Interface mutations in an antibody Fv designed against Fructobacillus cysteine desulfurase

The target is a cysteine desulfurase from Fructobacillus, and the sequence used here may represent a single domain of it. The binding site is largely helical, with adjoining loop and strand residues.

Target sequence: MAFSKTVTVPKDGTYQIDPQIKKFTLLDLGFMTNNAGAYVLQRPLQPDLPIDQSIKLKIVFKADLSAFKLDVVSAAGIGPVDIFDRADKADVVELYHYYLQELEERQVIKKQS

Starting Fv: VH: QVQLQESGPGLVKPSETLSLTCTVSGFSVSDYLLHWVRQAPGKGLEWLGVIGRNDYIIYNTPFTSRLTISVDTSKNQFSLKLSSVTAADTAVYYCARSDHGTLEHWGQGTLVTVSS VL: EIVLTQSPDFQSVTPKEKVTITCRASQSVGRSLHWYQQKPDQSPKLLIKHASQSASGIPSRFSGSGSGTDFTLTINSLEAEDAATYYCQQTRSLPYTFGQGTKLEIK

Folding the sequences together gives this model.
């Protein structure tokens, strides 16, 4: 999984960095910085489970916001997980889209049409 | 239990520096965006600025030359200093924590009066 | 800077009435518009977040609507304890700004 300006999620669509993206907005949305200065967000997709047992939406922006990664990872951090072929997909996909929708509303990412 | 509490002198003389501390519990100051908001008596709310993770700081434009926000992680506190105060700086000062843009937790507020 | 203009500035209201407060933004804020209640001598309390989502513990008589530039806070059946000043706030862009406030008093 490499940094890119656009990310295609199979069975969902293609997302790009919103040109209006700001570092402040990422911090306000709960992104944490790592040692390389990259902005990292992980969100559990199975809220009835402890976070260390849940699959997670993982989003990482480069420190300069020039590129990002977006995928779903297992509890162990191994991706990609295909959430569209699970028995619990209705709940998992709903929460996944809820998180991405907030990022679109806050001008962090933009879904291509 | 998330709590925030403002403290500092209630009376400050004109031209001096207003200094306030917000002491927090139930969370670490290093993990959240922390704001100062003030309200002059009988007036509305005015956003002063924010300090975030890794000391990321934004001030509201009118205050950029007079306002300093800082954090002390060892005491779990963050602070406000406003220099060269006038009577127009008389207000109740609030500290607050945001999550996803909303100010969900507020301190009680402390009145600071600027008077001779 | 995004200016938020509330209407009305003041309203004297009767219990059990439906009360509507509006907030107009000088430019689009999407759905990044929030509502706070402030009772006398108290700090503000979050009521509605992201235009229409109730904050935790908020009575169902409070609801929010709108997007873009025009937003509404509705109190469906006013109770005496709702006498307060109400503020909208935008978080679309820095600096964060508040509306001037709407004071509700009980007749």
């Amino acid at each position: 999984m490499a940094f890119s300006k656009t990310v295609t999620v199979p069975k969902d669509g293609t997302y790009q960095i919103d040109p209006q993206i700001k570092k402040f907005t990422l911090l306000d949305l709960g992104f944490m910085t790592n040692n390389a200065g990259a902005y990292v967000l992980q969100r559990p997709l199975q809220p009835d489970l402890p976070i260390d047992q849940s699959i997670k939406l993982k989003i990482v922006f480069k420190a300069d916001l020039s590129a990002f990664k977006l995928d779903v990872v297992s509890a162990a951090g191994i991706g990609p997980v295909d959430i569209f072929d699970r028995a619990d997909k209705a709940d998992v996909v709903e929460l996944y889209h809820y998180y991405l929708q907030e990022l679109e509303e806050r001008q962090v990412i933009k879904k291509q049409s | 239990q998330v709590q925030l509490q403002e403290s500092g002198p209630g009376l400050v003389k004109p031209s001096e520096t207003l200094s306030l501390t917000c002491t927090v519990s139930g969370f670490s100051v290093s993990d959240y965006l922390l704001h100062w908001v003030r309200q002059a008596p009988g007036k509305g709310l005015e956003w002063l600025g924010v300090i975030g993770r890794n000391d990321y700081i934004i001030y509201n434009t009118p205050f950029t030359s007079r306002l300093t926000i800082s954090v002390d992680t060892s005491k779990n506190q963050f602070s406000l200093k406003l220099s060269s105060v006038t009577a127009a700086d008389t207000a109740v000062y609030y500290c607050a924590r945001s999550d996803h843009g909303t100010l969900e937790h507020w301190g009680q507020g402390t009145l600071v009066t600027v008077s001779s | 800077e995004i200016v938020l203009t509330q209407s009305p500035d003041f309203q004297s209201v009767t219990p059990k009435e439906k009360v509507t407060i509006t907030c107009r933004a000088s430019q689009s804020v999407g759905r990044s518009l929030h509502w706070y209640q402030q009772k006398p001598d108290q700090s503000p309390k979050l009521l509605i977040k992201h235009a229409s989502q109730s904050a935790s513990g908020i009575p169902s008589r409070f609801s929010g609507s709108g997007s873009g530039t025009d937003f509404t806070l509705t109190i469906n059946s006013l109770e005496a304890e709702d006498a307060a000043t109400y503020y909208c706030q935008q978080t679309r862009s820095l600096p964060y700004t508040f509306g001037q406030g709407t004071k509700l008093e009980i007749k």

One side of the site presents Phe24, Leu27, Asp28 and Leu29, followed by a strand carrying Met32 and Thr33. The other, more polar side includes Glu102, Glu105, Arg106 and Gln107. Antibody residues are marked VH or VL and numbered sequentially along each chain, and unmarked residues belong to the target. All structures and binding effects described here are computed, not measured. Each mutant is built on and compared with the template, the best design up to that point.

The double mutant VH p.Ser98Lys/VL p.Arg92Asn is a poorer predicted binder and is set aside. In the template, VH Ser98 of CDR-H3 grazes Asp28, while VL Arg92 of CDR-L3 hydrogen-bonds to Gln107 and the Glu105 backbone. The mutant cannot be placed reliably on the target, so its contacts are unknown. Lysine may be too long for its position, or asparagine too short to replace arginine, and the two effects cannot be separated.

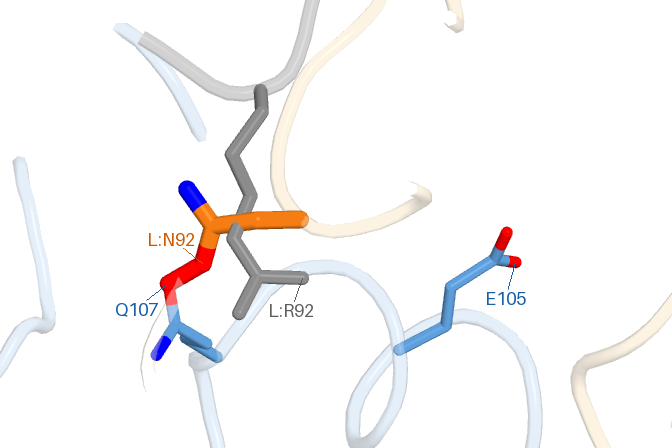
VL p.Arg92Asn beside Glu105 and Gln107, with the old side chain in gray, the new one in orange and target residues in blue. Throughout, dashed lines are the polar contacts of just the one model drawn; some don't hold up in repeat predictions, and the text doesn't count them.

VH p.Asp99Gly is predicted to be neutral, and the template is unchanged. Aspartate and glycine both make only marginal contact with Asp28, which suggests that this CDR-H3 side chain contributes little.

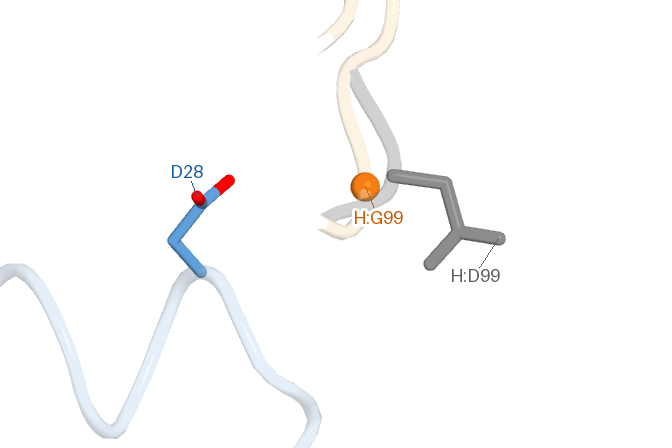
VH p.Asp99Gly near Asp28.

VH p.Asn54Asp is expected neither to help nor to hurt, so the template stays. The CDR-H2 asparagine brushes Thr33, whereas the aspartate has no persistent target contact. A hydrogen bond appears elsewhere, between VL Gln53 and Tyr98, without evident benefit.

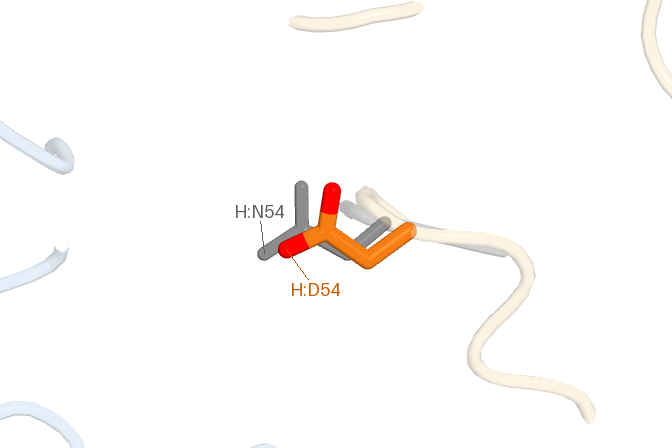
VH p.Asn54Asp, with the old binder superposed on the new pose and no target residue close enough to draw.

VH p.Asn54Asp/p.Tyr56Leu is predicted to be beneficial and becomes the template. VH Leu56 lies against Phe24 and Leu27, as the tyrosine does, and VH Asp54 now rests on Thr33. Nearby, VH Arg53 gains a hydrogen bond to the Phe31 backbone and VH Ile58 reaches Phe24. The smaller leucine may let CDR-H2 settle closer to this hydrophobic patch. Since the aspartate alone is neutral, the gain appears to require the leucine, by itself or in combination.

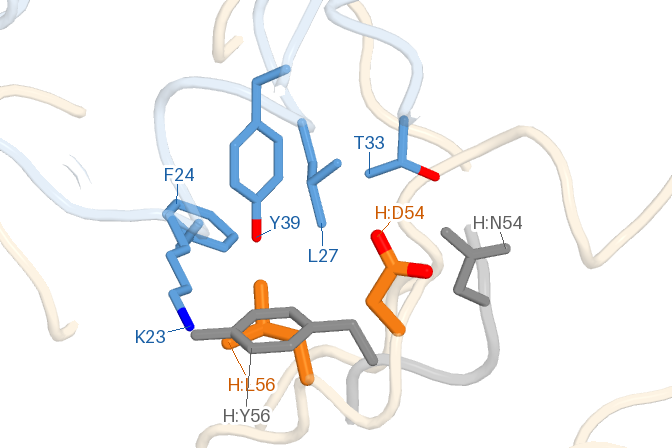
VH p.Asn54Asp/p.Tyr56Leu with Lys23, Phe24, Leu27, Thr33 and Tyr39.

VL p.Ser32Asn is expected to hurt and is not retained. The CDR-L1 serine lightly touches Glu105 and Arg106, while asparagine packs against Arg106. New polar links join VL Arg31 to Glu105, the VL Thr91 backbone to Arg106 and VL Tyr96 to Asp28. However, VH Arg53 loses a hydrogen bond to the Leu27 backbone, and VH His100 leaves Glu102. The VL gains may thus come at the expense of the VH fit.

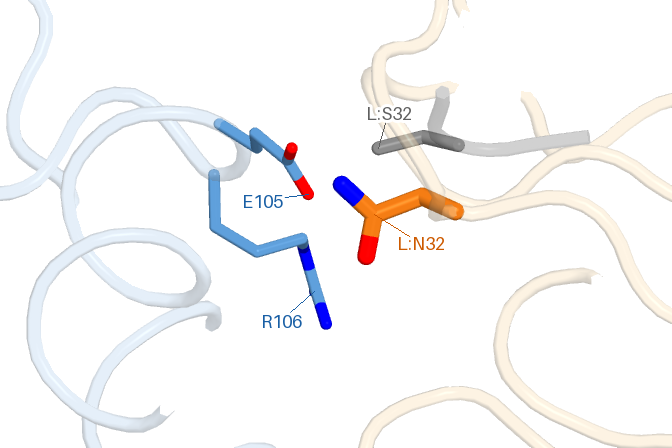
VL p.Ser32Asn next to Glu105 and Arg106.

VL p.Thr91Ser gives a much better predicted binder and is carried forward. Both residues make only glancing contact with Arg106, so direct contacts do not explain the effect. In CDR-H3, the VH His100 backbone gains a hydrogen bond to the Asp28 side chain, while its packing against Glu102 is lost. Removing a methyl group from CDR-L3 may allow the neighboring loop to sit better on Asp28.

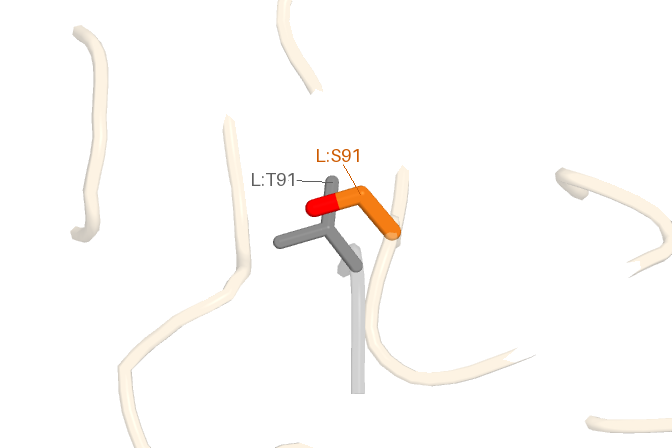
VL p.Thr91Ser, with no target residue near enough to show.

With VH p.Leu56Met, predicted binding is essentially unchanged, and leucine is kept. Methionine preserves the contacts with Phe24 and Leu27 and extends to Lys23. Either aliphatic side chain seems to cover the patch adequately.

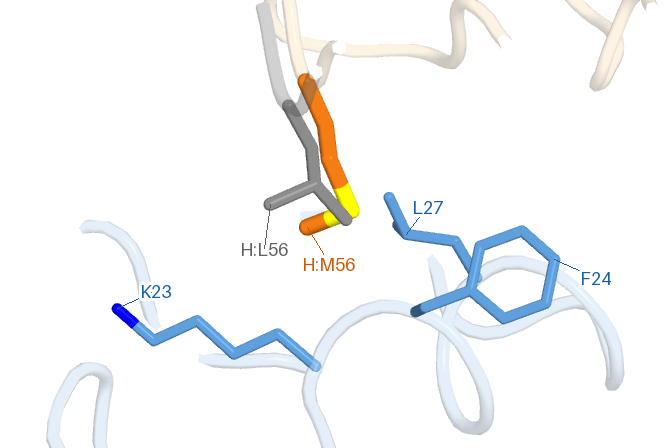
VH p.Leu56Met against Lys23, Phe24 and Leu27.

VH p.Ser98Phe is predicted to be strongly deleterious and is discarded. Serine only skims Asp28, yet with phenylalanine no dependable model of the complex emerges. The earlier mutant containing lysine here also lacks one, suggesting that there is little room at the base of CDR-H3.

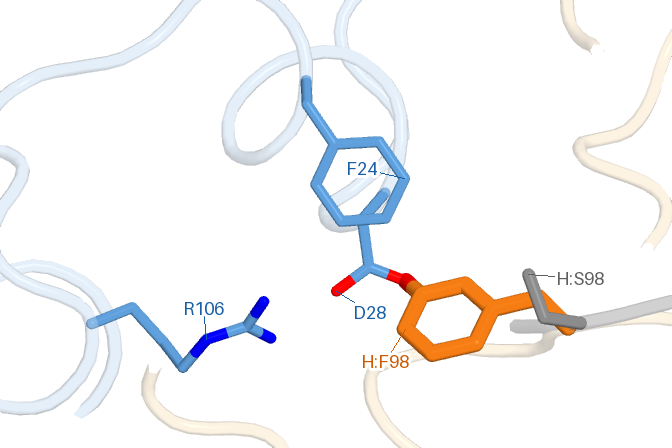
VH p.Ser98Phe with Phe24, Asp28 and Arg106.

VH p.Ser98Gly is expected to help greatly and enters the template. Contact with Asp28 remains minimal, but VH His35 now meets Phe24, while VL Arg92 gives up a salt bridge to Glu105. Glycine may relieve crowding or permit a more suitable loop conformation. Limited space would account for the behavior of all three substitutions at this position.

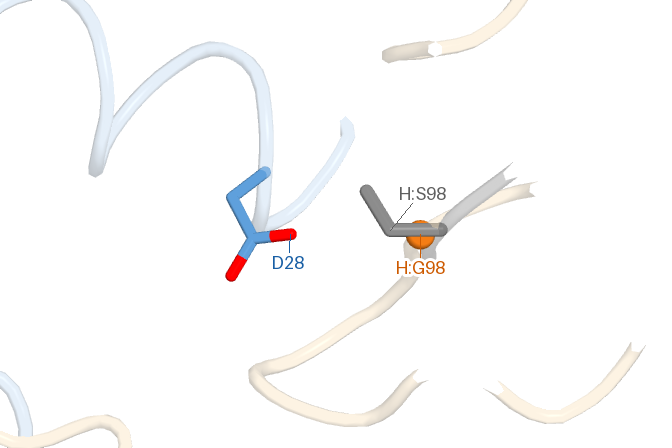
VH p.Ser98Gly near Asp28.

The VH p.Gly101Ala mutant is a far poorer predicted binder, so glycine stays. The glycine backbone hydrogen-bonds to the Asp28 side chain, whereas the alanine backbone bonds to the Asp28 backbone. VH His35 parts from Phe24, and CDR-H2 loses hydrogen bonds to the Leu27 backbone and Thr33. New contacts from VH His100 to Glu102 and from VL Arg31 to Tyr98 and Glu105 do not compensate. One added methyl group seems enough to shift the Fv on the site.

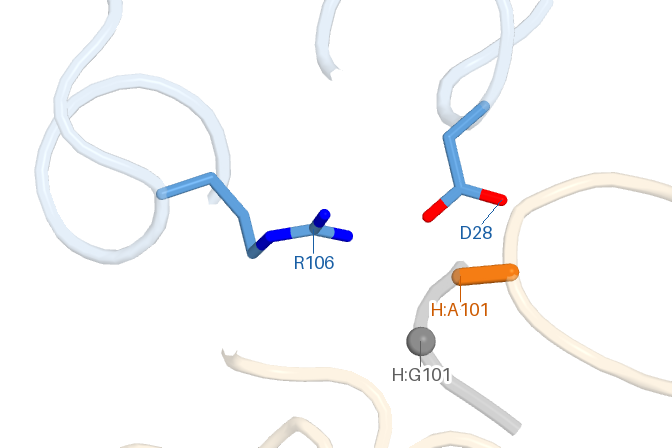
VH p.Gly101Ala with Asp28 and Arg106.

VH p.His35Ile/p.His100Tyr is expected to hurt severely, and neither mutation is kept. In the template, VH His35 contacts Phe24, and VH His100 lies against Leu29 while its backbone bonds to both the backbone and side chain of Asp28. The mutant has no well-defined binding mode. A branched residue at VH position 35 or a larger ring at VH position 100 could each be responsible.

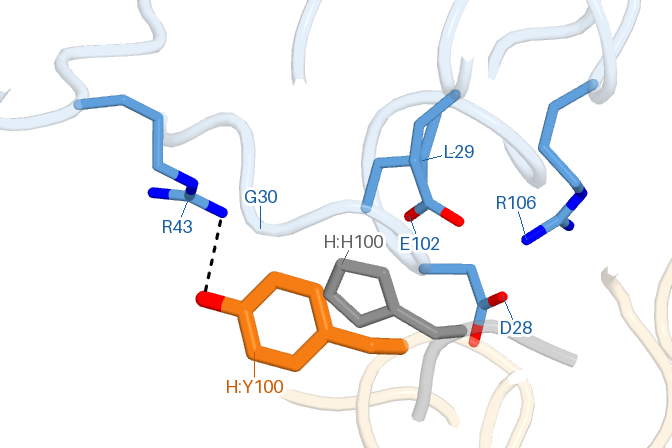
VH p.His100Tyr among Asp28, Leu29, Gly30, Arg43, Glu102 and Arg106.

For VH p.Val50Met, the predicted effect is strongly deleterious, and valine is retained. Both side chains contact Phe24, but with methionine the VH His35 contact to that ring disappears, and VL Arg92 regains its salt bridge to Glu105. The longer side chain probably crowds the pocket around Phe24.

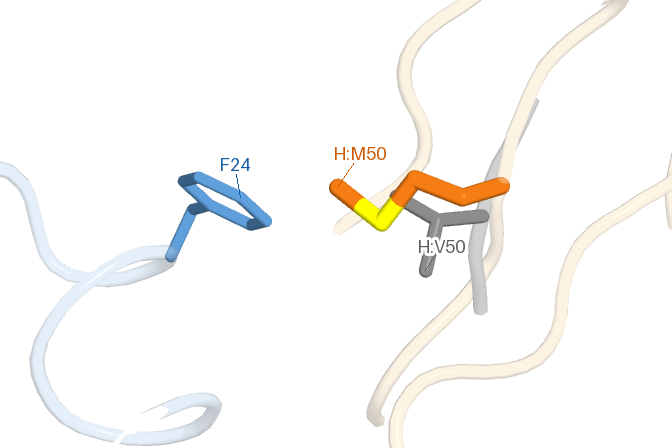
VH p.Val50Met beside Phe24.

VL p.Leu94Trp yields a much poorer predicted binder and is not adopted. Tryptophan keeps the leucine's contact with Phe24 and adds a hydrogen bond to Thr25. Further hydrogen bonds form from CDR-H3 to Asp28 and Leu29 and from VL Gln53 to Tyr98. Meanwhile, VH His35 loses Phe24, and VH Arg53 loses its bond to the Leu27 backbone and its packing against Met32. The bulky indole may displace these VH contacts, at a cost that the extra hydrogen bonds do not repay.

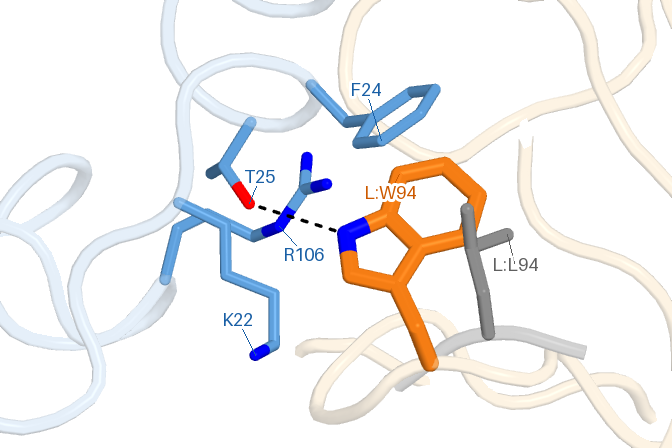
VL p.Leu94Trp with Lys22, Phe24, Thr25 and Arg106.

VH p.Asp99Ile/p.His100Asp is predicted to be deleterious, leaving the template as it is. VH position 99 stays peripheral to Asp28. VH Asp100 keeps the backbone bonds to Asp28 and forms a salt bridge with Arg106, but it lacks the histidine's Leu29 contact and brings negative charge close to Asp28 and Glu102. The contacts of VH His35 with Phe24, VH Arg53 with Met32 and the VL Ser32 backbone with Glu105 are also lost. Charge repulsion is a plausible cause, although the isoleucine may contribute.

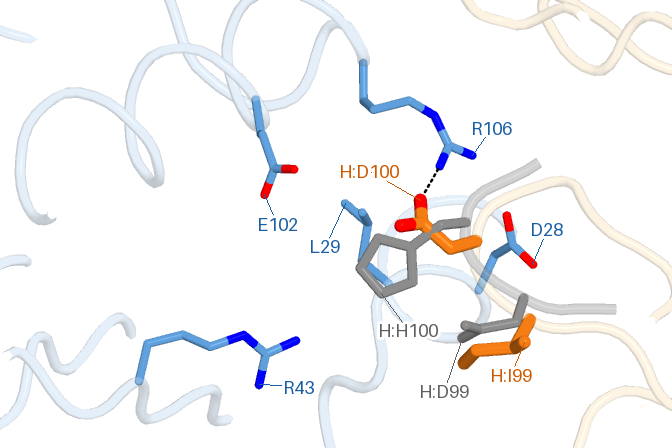
VH p.Asp99Ile/p.His100Asp with Asp28, Leu29, Arg43, Glu102 and Arg106.

VH p.Leu33Met/VL p.Ser32Thr is predicted to be neutral and is not carried forward. Methionine in CDR-H1 covers Phe24, Leu27 and Asp28 just as leucine does. VL Ser32 hydrogen-bonds to Glu105 through its backbone and side chain in this template, whereas threonine packs against Glu105 and Arg106. The VL Ser91 backbone also gains a bond to Arg106, and these exchanges may roughly cancel.

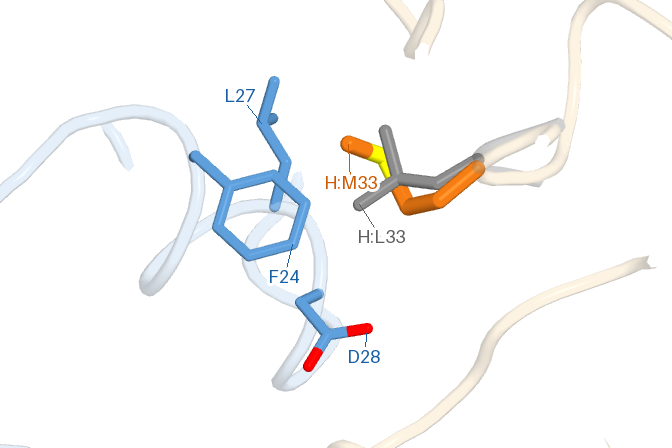
VH p.Leu33Met against Phe24, Leu27 and Asp28.

The best design overall carries VH p.Asn54Asp/p.Tyr56Leu/p.Ser98Gly and VL p.Thr91Ser. It is a far better predicted binder than the starting Fv, and its interface is modelled with confidence.

Final Fv: VH: QVQLQESGPGLVKPSETLSLTCTVSGFSVSDYLLHWVRQAPGKGLEWLGVIGRDDLIIYNTPFTSRLTISVDTSKNQFSLKLSSVTAADTAVYYCARGDHGTLEHWGQGTLVTVSS VL: EIVLTQSPDFQSVTPKEKVTITCRASQSVGRSLHWYQQKPDQSPKLLIKHASQSASGIPSRFSGSGSGTDFTLTINSLEAEDAATYYCQQSRSLPYTFGQGTKLEIK

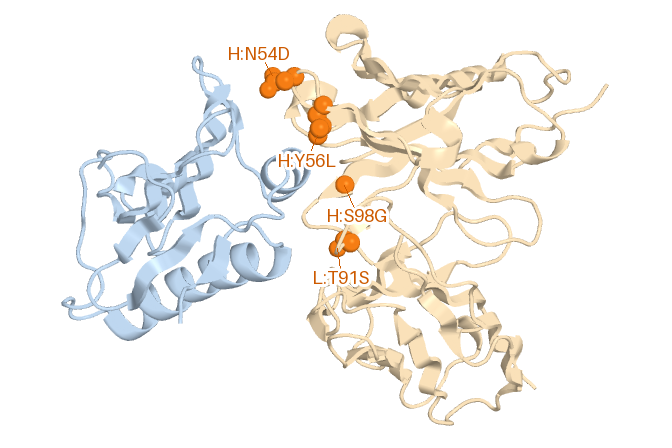
The final complex, with the target in pale blue, the Fv in pale orange and side chains that differ from the start as orange spheres.

The predictions favor a close-fitting, mostly hydrophobic enclosure for Phe24, formed by VH Leu33, His35, Val50, Leu56 and Ile58 together with VL Leu94 and Tyr96. Leucine or methionine suits VH position 56 and apparently VH position 33, both of which also cover Leu27. Asp28 is held by the backbone of VH His100 and Gly101, and very small residues are preferred nearby: glycine at VH positions 98 and 101 and serine at VL position 91. Polar residues line the edges. VH Arg53 bonds to the Leu27 and Phe31 backbones, VH Asp54 to Thr33, VL Arg31 and Ser32 to Glu105, and VL Arg92 to Gln107 and the Glu105 backbone.

The predictions disfavor added bulk at VH positions 50, 98 and 101 and VL position 94, asparagine at VL position 32, and probably negative charge at VH position 100. Extra hydrogen bonds and salt bridges are not expected to help when they come with a disturbed fit around Phe24, Leu27 and Asp28.